The binder covers a largely hydrophobic patch on an NADPH-dependent FMN reductase-like domain-containing protein from Bacillota, where loops meet a short helical stretch and a pair of strands.

Target: MKALILNGALKEDQELVAVSRFAEEILVQQGYEVDSILLREKEIGECIGCFDCWVKTPGICIINDYGRIIAEKIINSEFVLWLTPIAYGGYSSELKKAMDRIIPLLLPFFKKVQGEVHHKERYEKYPRVSVLGVMEEKDDEREEIFNCLIKRNALNWYNTYGGGILYKGVEGDMKNQLEEQLMLKEGSIC

Starting binder: NRLEEANELIKKLLEKKGTPEGREIAEEAEEFVEELLEENEDDEEMVQVSRFYRVLLYRILEN

Co-folded model of the target and the binder:
Amino acid sequence: MKALILNGALKEDQELVAVSRFAEEILVQQGYEVDSILLREKEIGECIGCFDCWVKTPGICIINDYGRIIAEKIINSEFVLWLTPIAYGGYSSELKKAMDRIIPLLLPFFKKVQGEVHHKERYEKYPRVSVLGVMEEKDDEREEIFNCLIKRNALNWYNTYGGGILYKGVEGDMKNQLEEQLMLKEGSIC
Amino acid sequence: NRLEEANELIKKLLEKKGTPEGREIAEEAEEFVEELLEENEDDEEMVQVSRFYRVLLYRILEN
Repeated sequence: MKALILNGALKEDQELVAVSRFAEEILVQQGYEVDSILLREKEIGECIGCFDCWVKTPGICIINDYGRIIAEKIINSEFVLWLTPIAYGGYSSELKKAMDRIIPLLLPFFKKVQGEVHHKERYEKYPRVSVLGVMEEKDDEREEIFNCLIKRNALNWYNTYGGGILYKGVEGDMKNQLEEQLMLKEGSIC
Repeated sequence: NRLEEANELIKKLLEKKGTPEGREIAEEAEEFVEELLEENEDDEEMVQVSRFYRVLLYRILEN
């Protein structure tokens, strides 16, 4: 089983790099072969809205950089973990840039799912996805915004799109917070 | 349903682009998408979808 960690830490988010190491350890102990990527270290161009991944090269972005590799790794994984600092309730710029480049994994056609409109699937199976945001301390407004983003993504991608918030400043407890968030991914609770 | 009708027209267009039949399908698809936009102008989600289909049609015909 393959797991992919996509870390949207910016330069100022040094602690988020350590979070990915803890997550890797936990997932390895669960039996995953883990690939862990720090997004800011890769050349990932922004999506330019050209539609060529649907019209010219179905399933493949025309921009030949690490964004293509990320999309390929995602569809070949059983579990994907996105890590991000929470900025104003949203994803970091590095994570948002990578997420925009995975649109080729969907068809340009739409259908309704639970009363909402979503792109149709290109592939038979998609990974289970979790998005974990990191905050210094509780902030009800930013947490509400972040949780709404996770819910919208869950509807857009046909797989369980889970997520949660991790709070800094409690060393040692970060591993416990991660274990709780990642334990739901084993499906051990019936 | 209206989304599936649009999907089928666009799929046919992709298969037939560059042919006389494709030209007729493109006109039908453009009219259908404009109807979809007008019928759903109070539904923000459906407006976004209809505009997406319009751009998709343009990109298909450009190539």

The binder's first helix lies against target Phe109, while its third runs from target Val117 across Phe110 to Phe51. All structures and binding outcomes here are computed, with no experiment behind them. Mutations are always in the binder, and each variant is compared with its parent, the best design so far.

## Variant 1: Glu4Trp/Asn7His/Tyr53Met

Glu4 forms a salt bridge with target Lys120, while Asn7 and Tyr53 hydrogen-bond to the target's Phe110 backbone. The variant is predicted to bind far less strongly than the parent. No reliable pose emerges, perhaps because three polar anchors change at once.

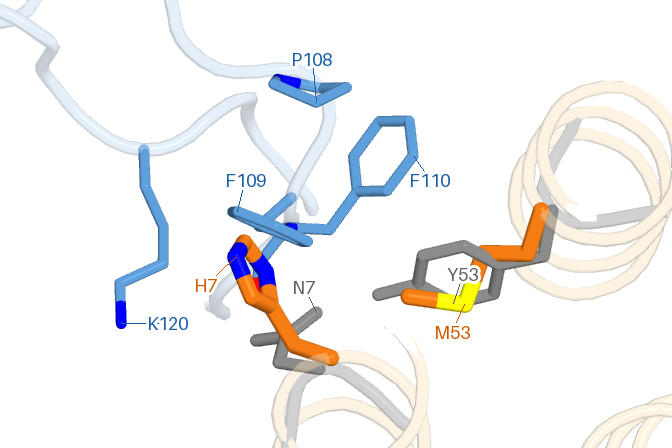
Asn7His and Tyr53Met laid onto the parent's pose near Phe109 and Phe110, with old side chains gray, new ones orange and target residues blue. Only one of the repeated predictions is pictured each time, with dashes for its possible hydrogen bonds; the text goes by what most predictions agree on, which may be fewer bonds.

## Variant 2: Glu45Arg/Phe52Lys

Glu45 contacts target Glu116 and Val117; Phe52 nestles among target Phe51, Trp54, Pro108, Phe110 and His119. Predicted binding is sharply down, with no convincing complex. Burying a charged lysine among those rings is the likeliest cost.

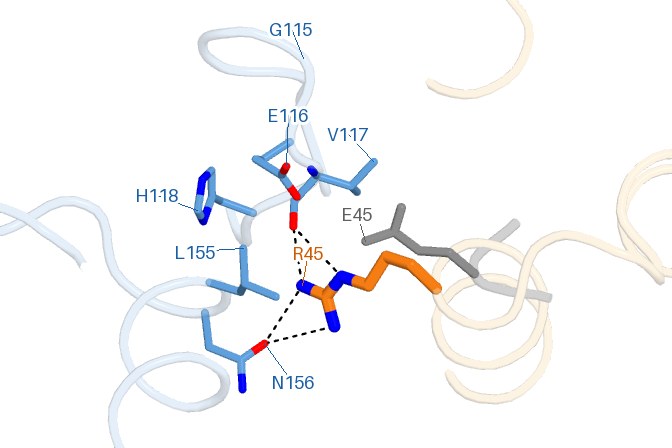
Glu45Arg beside target Glu116 and Val117.

## Variant 3: Leu3Lys/Leu14Thr

Leu3 rests on target Lys111 and Val117, and Leu14 grazes target Phe109. With these mutations, modelled binding comes out much weaker, and placement is uncertain. Both sacrifice hydrophobic surface, and Lys3 may also be repelled by target Lys111.

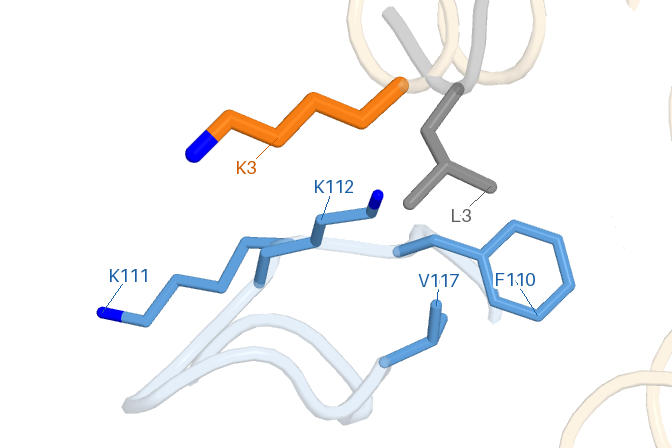
Leu3Lys near target Lys111 and Val117.

## Variant 4: Asn7Leu/Val55Tyr

Asn7 lies on target Phe109 and bonds to the Phe110 backbone; Val55 touches target Phe51. Relative to the parent, the pair makes the predicted interaction far weaker, leaving no dependable pose. Leucine's side chain cannot hydrogen-bond, and tyrosine may be too bulky.

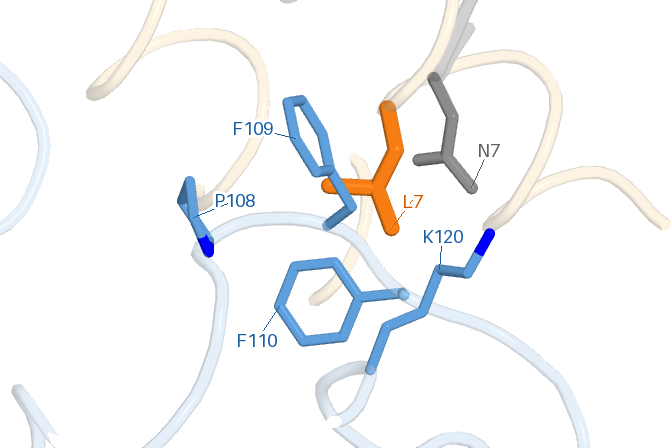
Asn7Leu laid onto the parent's pose, beside target Phe109 and Phe110.

## Variant 5: Asn7Thr/Phe52Ile/Asn63Val

Asn7 bonds to the target backbone, Phe52 fills the aromatic pocket, and Asn63 touches target Lys56. This variant is expected to bind much less strongly, and it docks without confidence. Threonine may fall short of the backbone, and isoleucine may underfill the pocket.

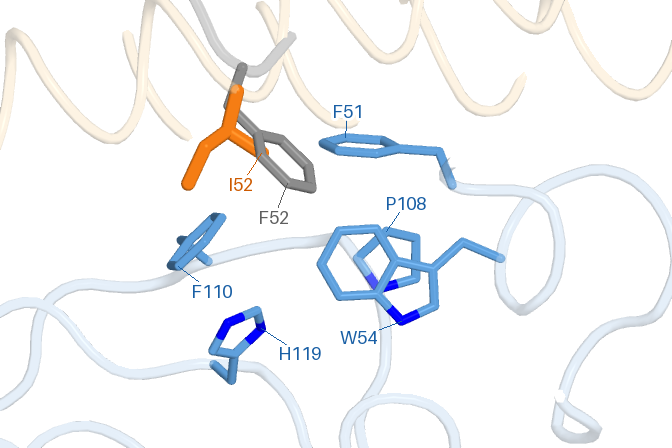
Phe52Ile among target Phe51, Trp54 and Phe110.

## Variant 6: Gln48Arg/Val55Gln

Gln48 has no steady contact, and Val55 leans on target Phe51. Computed binding is up, so this becomes the parent.

Gln55 keeps the Phe51 contact, while Arg48 sits near the like-charged target Arg152. Binder Arg59 gains a salt bridge to target Asp52 and a hydrogen bond to the Cys50 backbone, and binder Lys17 bonds to the target's Val55 backbone. The benefit may therefore be indirect, and neither mutation can be credited alone.

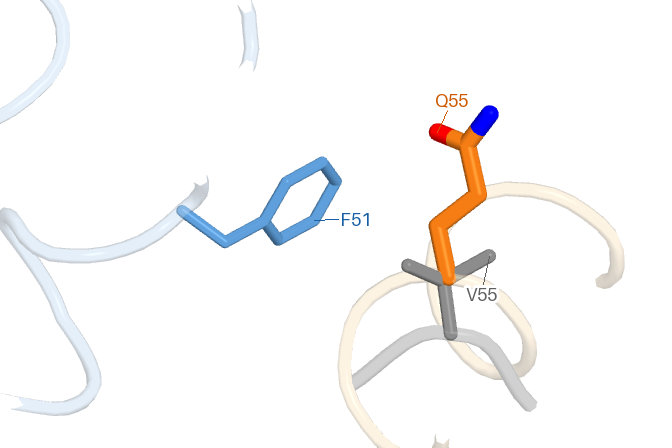
Val55Gln against target Phe51.

## Variant 7: Arg48Gln/Gln55Phe/Leu56Val

Arg48 lies near target Arg152, Gln55 touches target Phe51, and Leu56 covers target Phe51 and Pro108. Predicted binding comes out far weaker, without a trustworthy pose. Gln48 was tolerated at the start, so suspicion falls on the ring at 55 and the shorter valine.

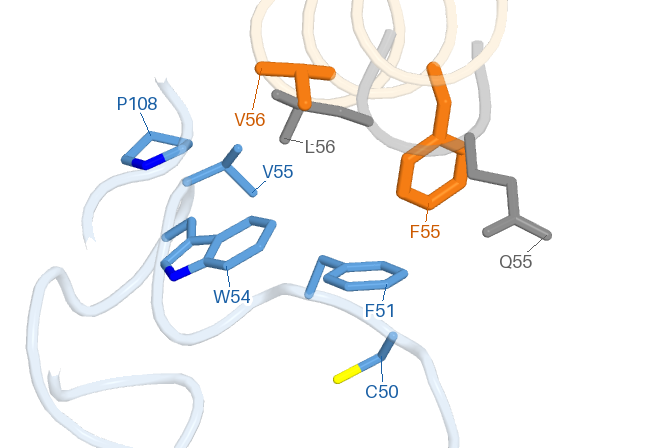
Gln55Phe and Leu56Val near target Phe51 and Pro108.

## Variant 8: Val49Ile/Gln55Tyr

Val49 sits against target Phe110 and Val117, and Gln55 against target Phe51. The change makes the modelled interaction much weaker. Both new residues keep those partners, and Tyr55 even bonds to the target's Gly49 backbone. Binder Leu3 loses target Val117 and binder Arg59 loses target Val55, but the contacts hardly explain so large a drop.

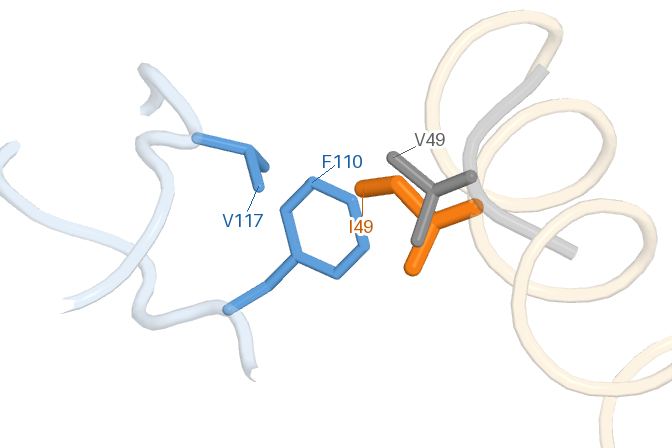
Val49Ile against target Phe110 and Val117.

## Variant 9: Ile10Phe/Phe52Trp/Leu56Asn

Ile10 touches target Phe109, Phe52 occupies the pocket, and Leu56 covers target Phe51 and Pro108. The variant is predicted to bind far less strongly, and no credible complex forms. Larger rings may crowd the interface, while asparagine suits a hydrophobic surface poorly.

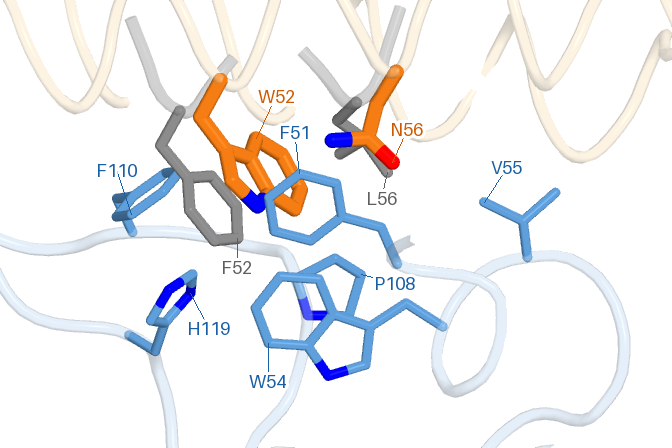
Phe52Trp and Leu56Asn near target Phe51, Trp54 and Pro108.

## Variant 10: Glu45Ile/Arg59Tyr

Glu45 bonds to the target's Val117 backbone; Arg59 bonds to target Cys50 and pairs with Asp52. Predicted binding is down. Ile45 only packs on target Val117, and Tyr59 trades the salt bridge for a hydrogen bond to target Asp52. Losing the backbone bonds from both positions, and from binder Lys17, plausibly contributes.

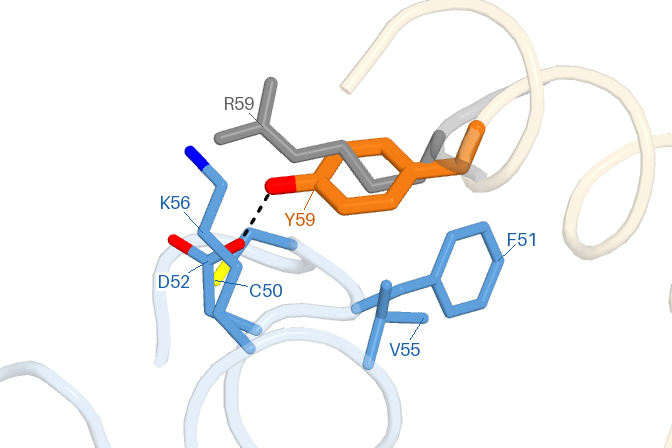
Arg59Tyr near target Phe51, Asp52 and Val55.

## Variant 11: Glu45Tyr/Arg48Trp/Arg59Met

Glu45 and Arg59 make the same polar contacts, and Arg48 neighbours target Arg152. Computed binding comes out much weaker. Tyr45 lies on target Glu116 and Val117, Trp48 on Phe110, and Met59 on Cys50 and Phe51. This packing apparently cannot replace the lost polar links.

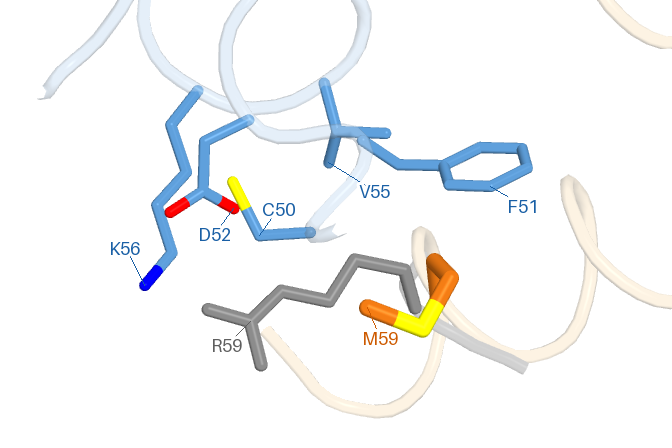
Arg59Met near target Cys50, Phe51 and Asp52.

## Variant 12: Lys11Glu/Lys17Ile/Phe52Met

Lys11 rests on target Phe109, Lys17 bonds to the target's Val55 backbone, and Phe52 fills the pocket. Together the mutations weaken the predicted interaction greatly and leave the pose unresolved. Losing the pocket's ring and the lysine's hydrogen bond could both matter.

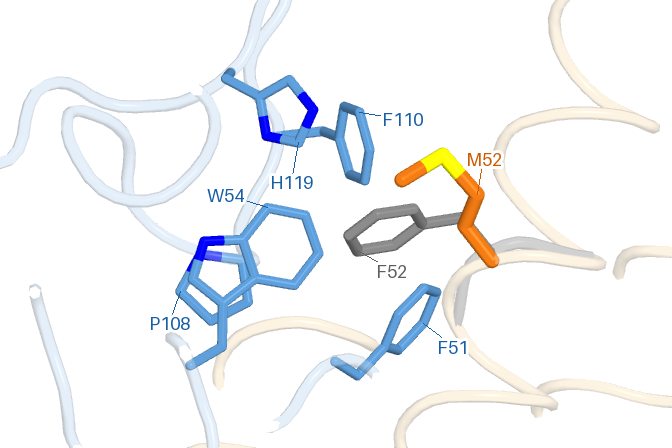
Phe52Met among target Phe51, Trp54 and Phe110.

## Variant 13: Lys11Glu/Leu57Ile/Glu62Gln

Lys11 touches target Phe109; Leu57 and Glu62 have no lasting target contact. The variant is predicted to bind more strongly and becomes the parent.

Glu11 still lies on Phe109, so it probably did not cause the previous setback. Binder Leu3 moves from target Val117 to Phe110, and binder Asn63 meets target Lys56. Binder Arg59 loses its bonds to target Cys50 and Asp52, so these seem dispensable. The contacts offer no clear cause for the gain.

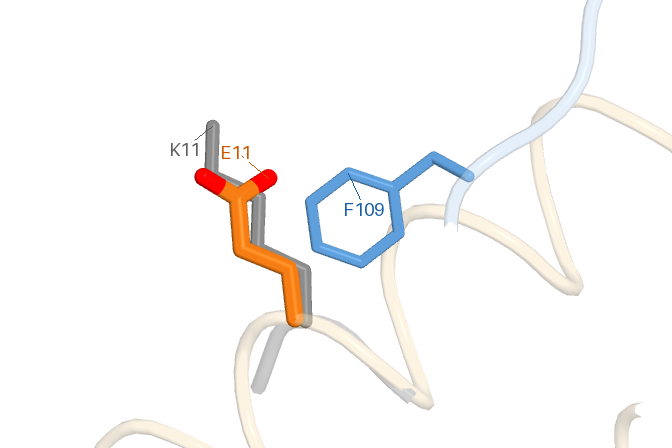
Lys11Glu beside target Phe109.

## Variant 14: Leu14Gln/Phe52Met

Leu14 now lies on target Val55 and Phe109, and Phe52 touches all five pocket residues. Modelled binding is down. Gln14 only brushes the target, while Met52 keeps target Phe51, Trp54 and Phe110 but loses Pro108 and His119. Thinner hydrophobic packing is the likely reason.

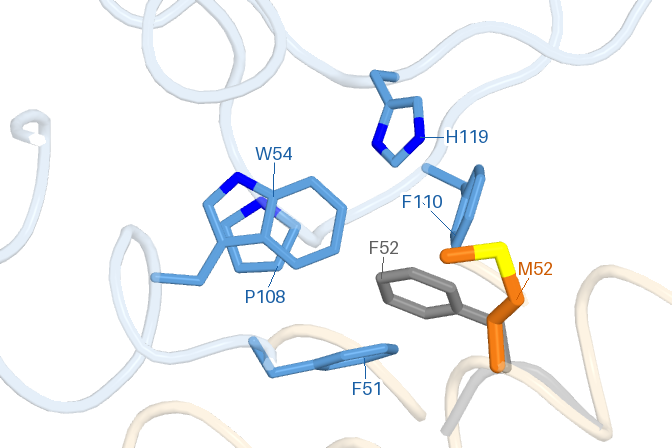
Phe52Met with target Phe51, Trp54, Pro108, Phe110 and His119.

## Variant 15: Asn7Leu/Ile10Thr

Both old residues touch target Phe109, and Asn7 also bonds to the Phe110 backbone. Predicted binding comes out far weaker. Leu7 and Thr10 still reach Phe109, but the hydrogen bond is gone. That loss fits every replacement of Asn7, though the smaller threonine may share the blame.

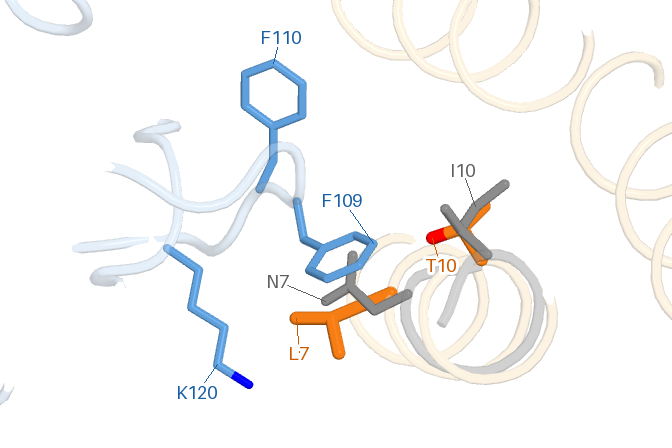
Asn7Leu and Ile10Thr beside target Phe109 and Phe110.

## Variant 16: Glu11Arg/Leu56Asp/Arg59Met

Glu11 touches target Phe109, Leu56 covers target Phe51 and Pro108, and Arg59 lies on target Cys50 and Phe51. These changes make the computed interaction much weaker, with no secure pose. A charged aspartate against hydrophobic rings is the chief suspect.

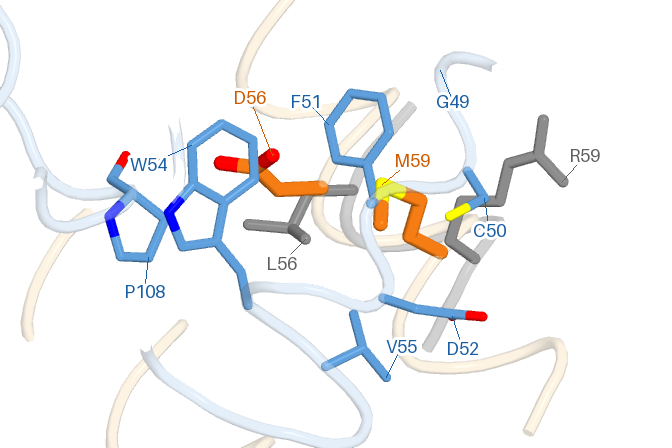
Leu56Asp and Arg59Met laid onto the parent's pose, near target Phe51 and Pro108.

## Variant 17: Glu11Asn/Arg48Lys

Glu11 rests on target Phe109, and Arg48 now bonds to the target's Val117 backbone. The variant is predicted to bind about as strongly as the parent, which is retained. Asn11 keeps its contact and Lys48 makes no steady one, suggesting that neither the charge at 11 nor the bond from 48 is essential.

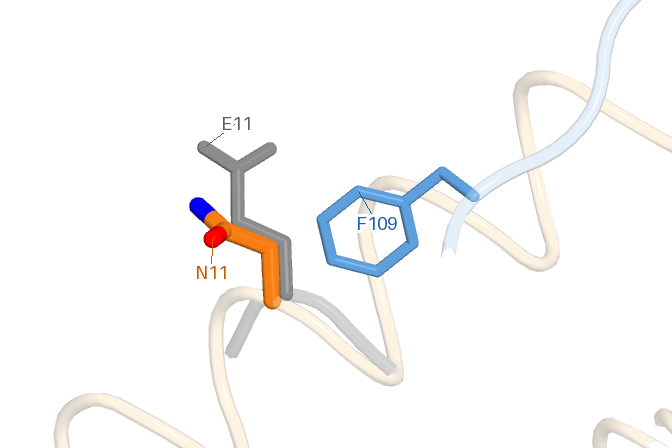
Glu11Asn beside target Phe109.

## Variant 18: Leu9Ile/Pro20Ser/Ser50Ala

None of the three old residues contacts the target steadily. Predicted binding is up, and the mutations are kept. The new residues make no steady contact either, so any benefit probably comes through the binder's fold; alanine, for instance, favours a helix more than serine does.

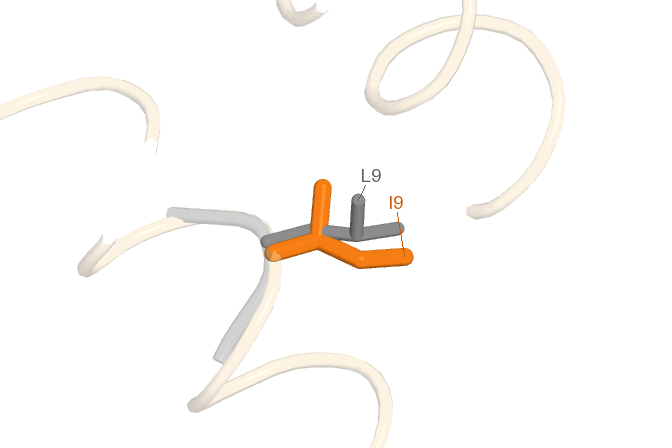
Leu9Ile, with no target residue close enough to draw.

## What the target wants

The best design is variant 18, which also carries the mutations of variants 6 and 13. Its modelled interface is confident, and its predicted binding far exceeds that of the start.

Final binder: NRLEEANEIIEKLLEKKGTSEGREIAEEAEEFVEELLEENEDDEEMVRVARFYRQLIYRILQN

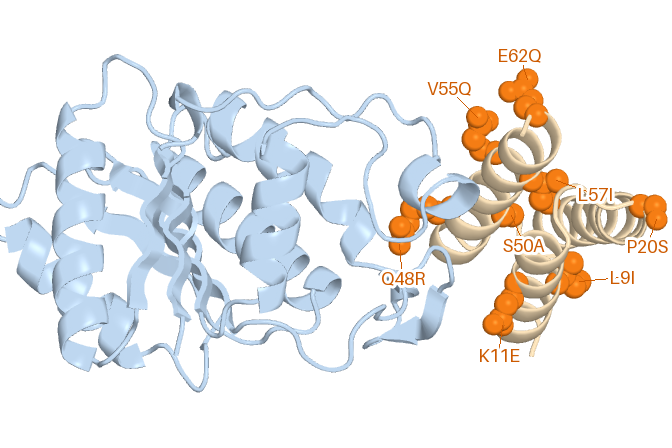
The final complex, with target pale blue, binder pale orange and side chains that differ from the start as orange spheres.

The predictions favour a hydrophobic centre: binder Phe52 in the pocket of target Phe51, Trp54, Pro108, Phe110 and His119, flanked by binder Val49 and Leu56. On the first helix, they favour aliphatic side chains at 3, 10 and 14, covering target Phe109 and its surroundings. Around this core they favour polar residues that reach the target's backbone, especially binder Asn7 to Phe110, along with binder Glu45 to Val117 and binder Arg59 to Cys50.

Binder positions 11 and 48 accept some polar alternatives, and changes away from the interface can help. The models argue against charged or polar residues at 52 and 56, smaller or larger replacements for Phe52, aromatic rings at 55, and trading backbone hydrogen bonds for bulk. Because every variant combines mutations, each single-position preference remains an inference.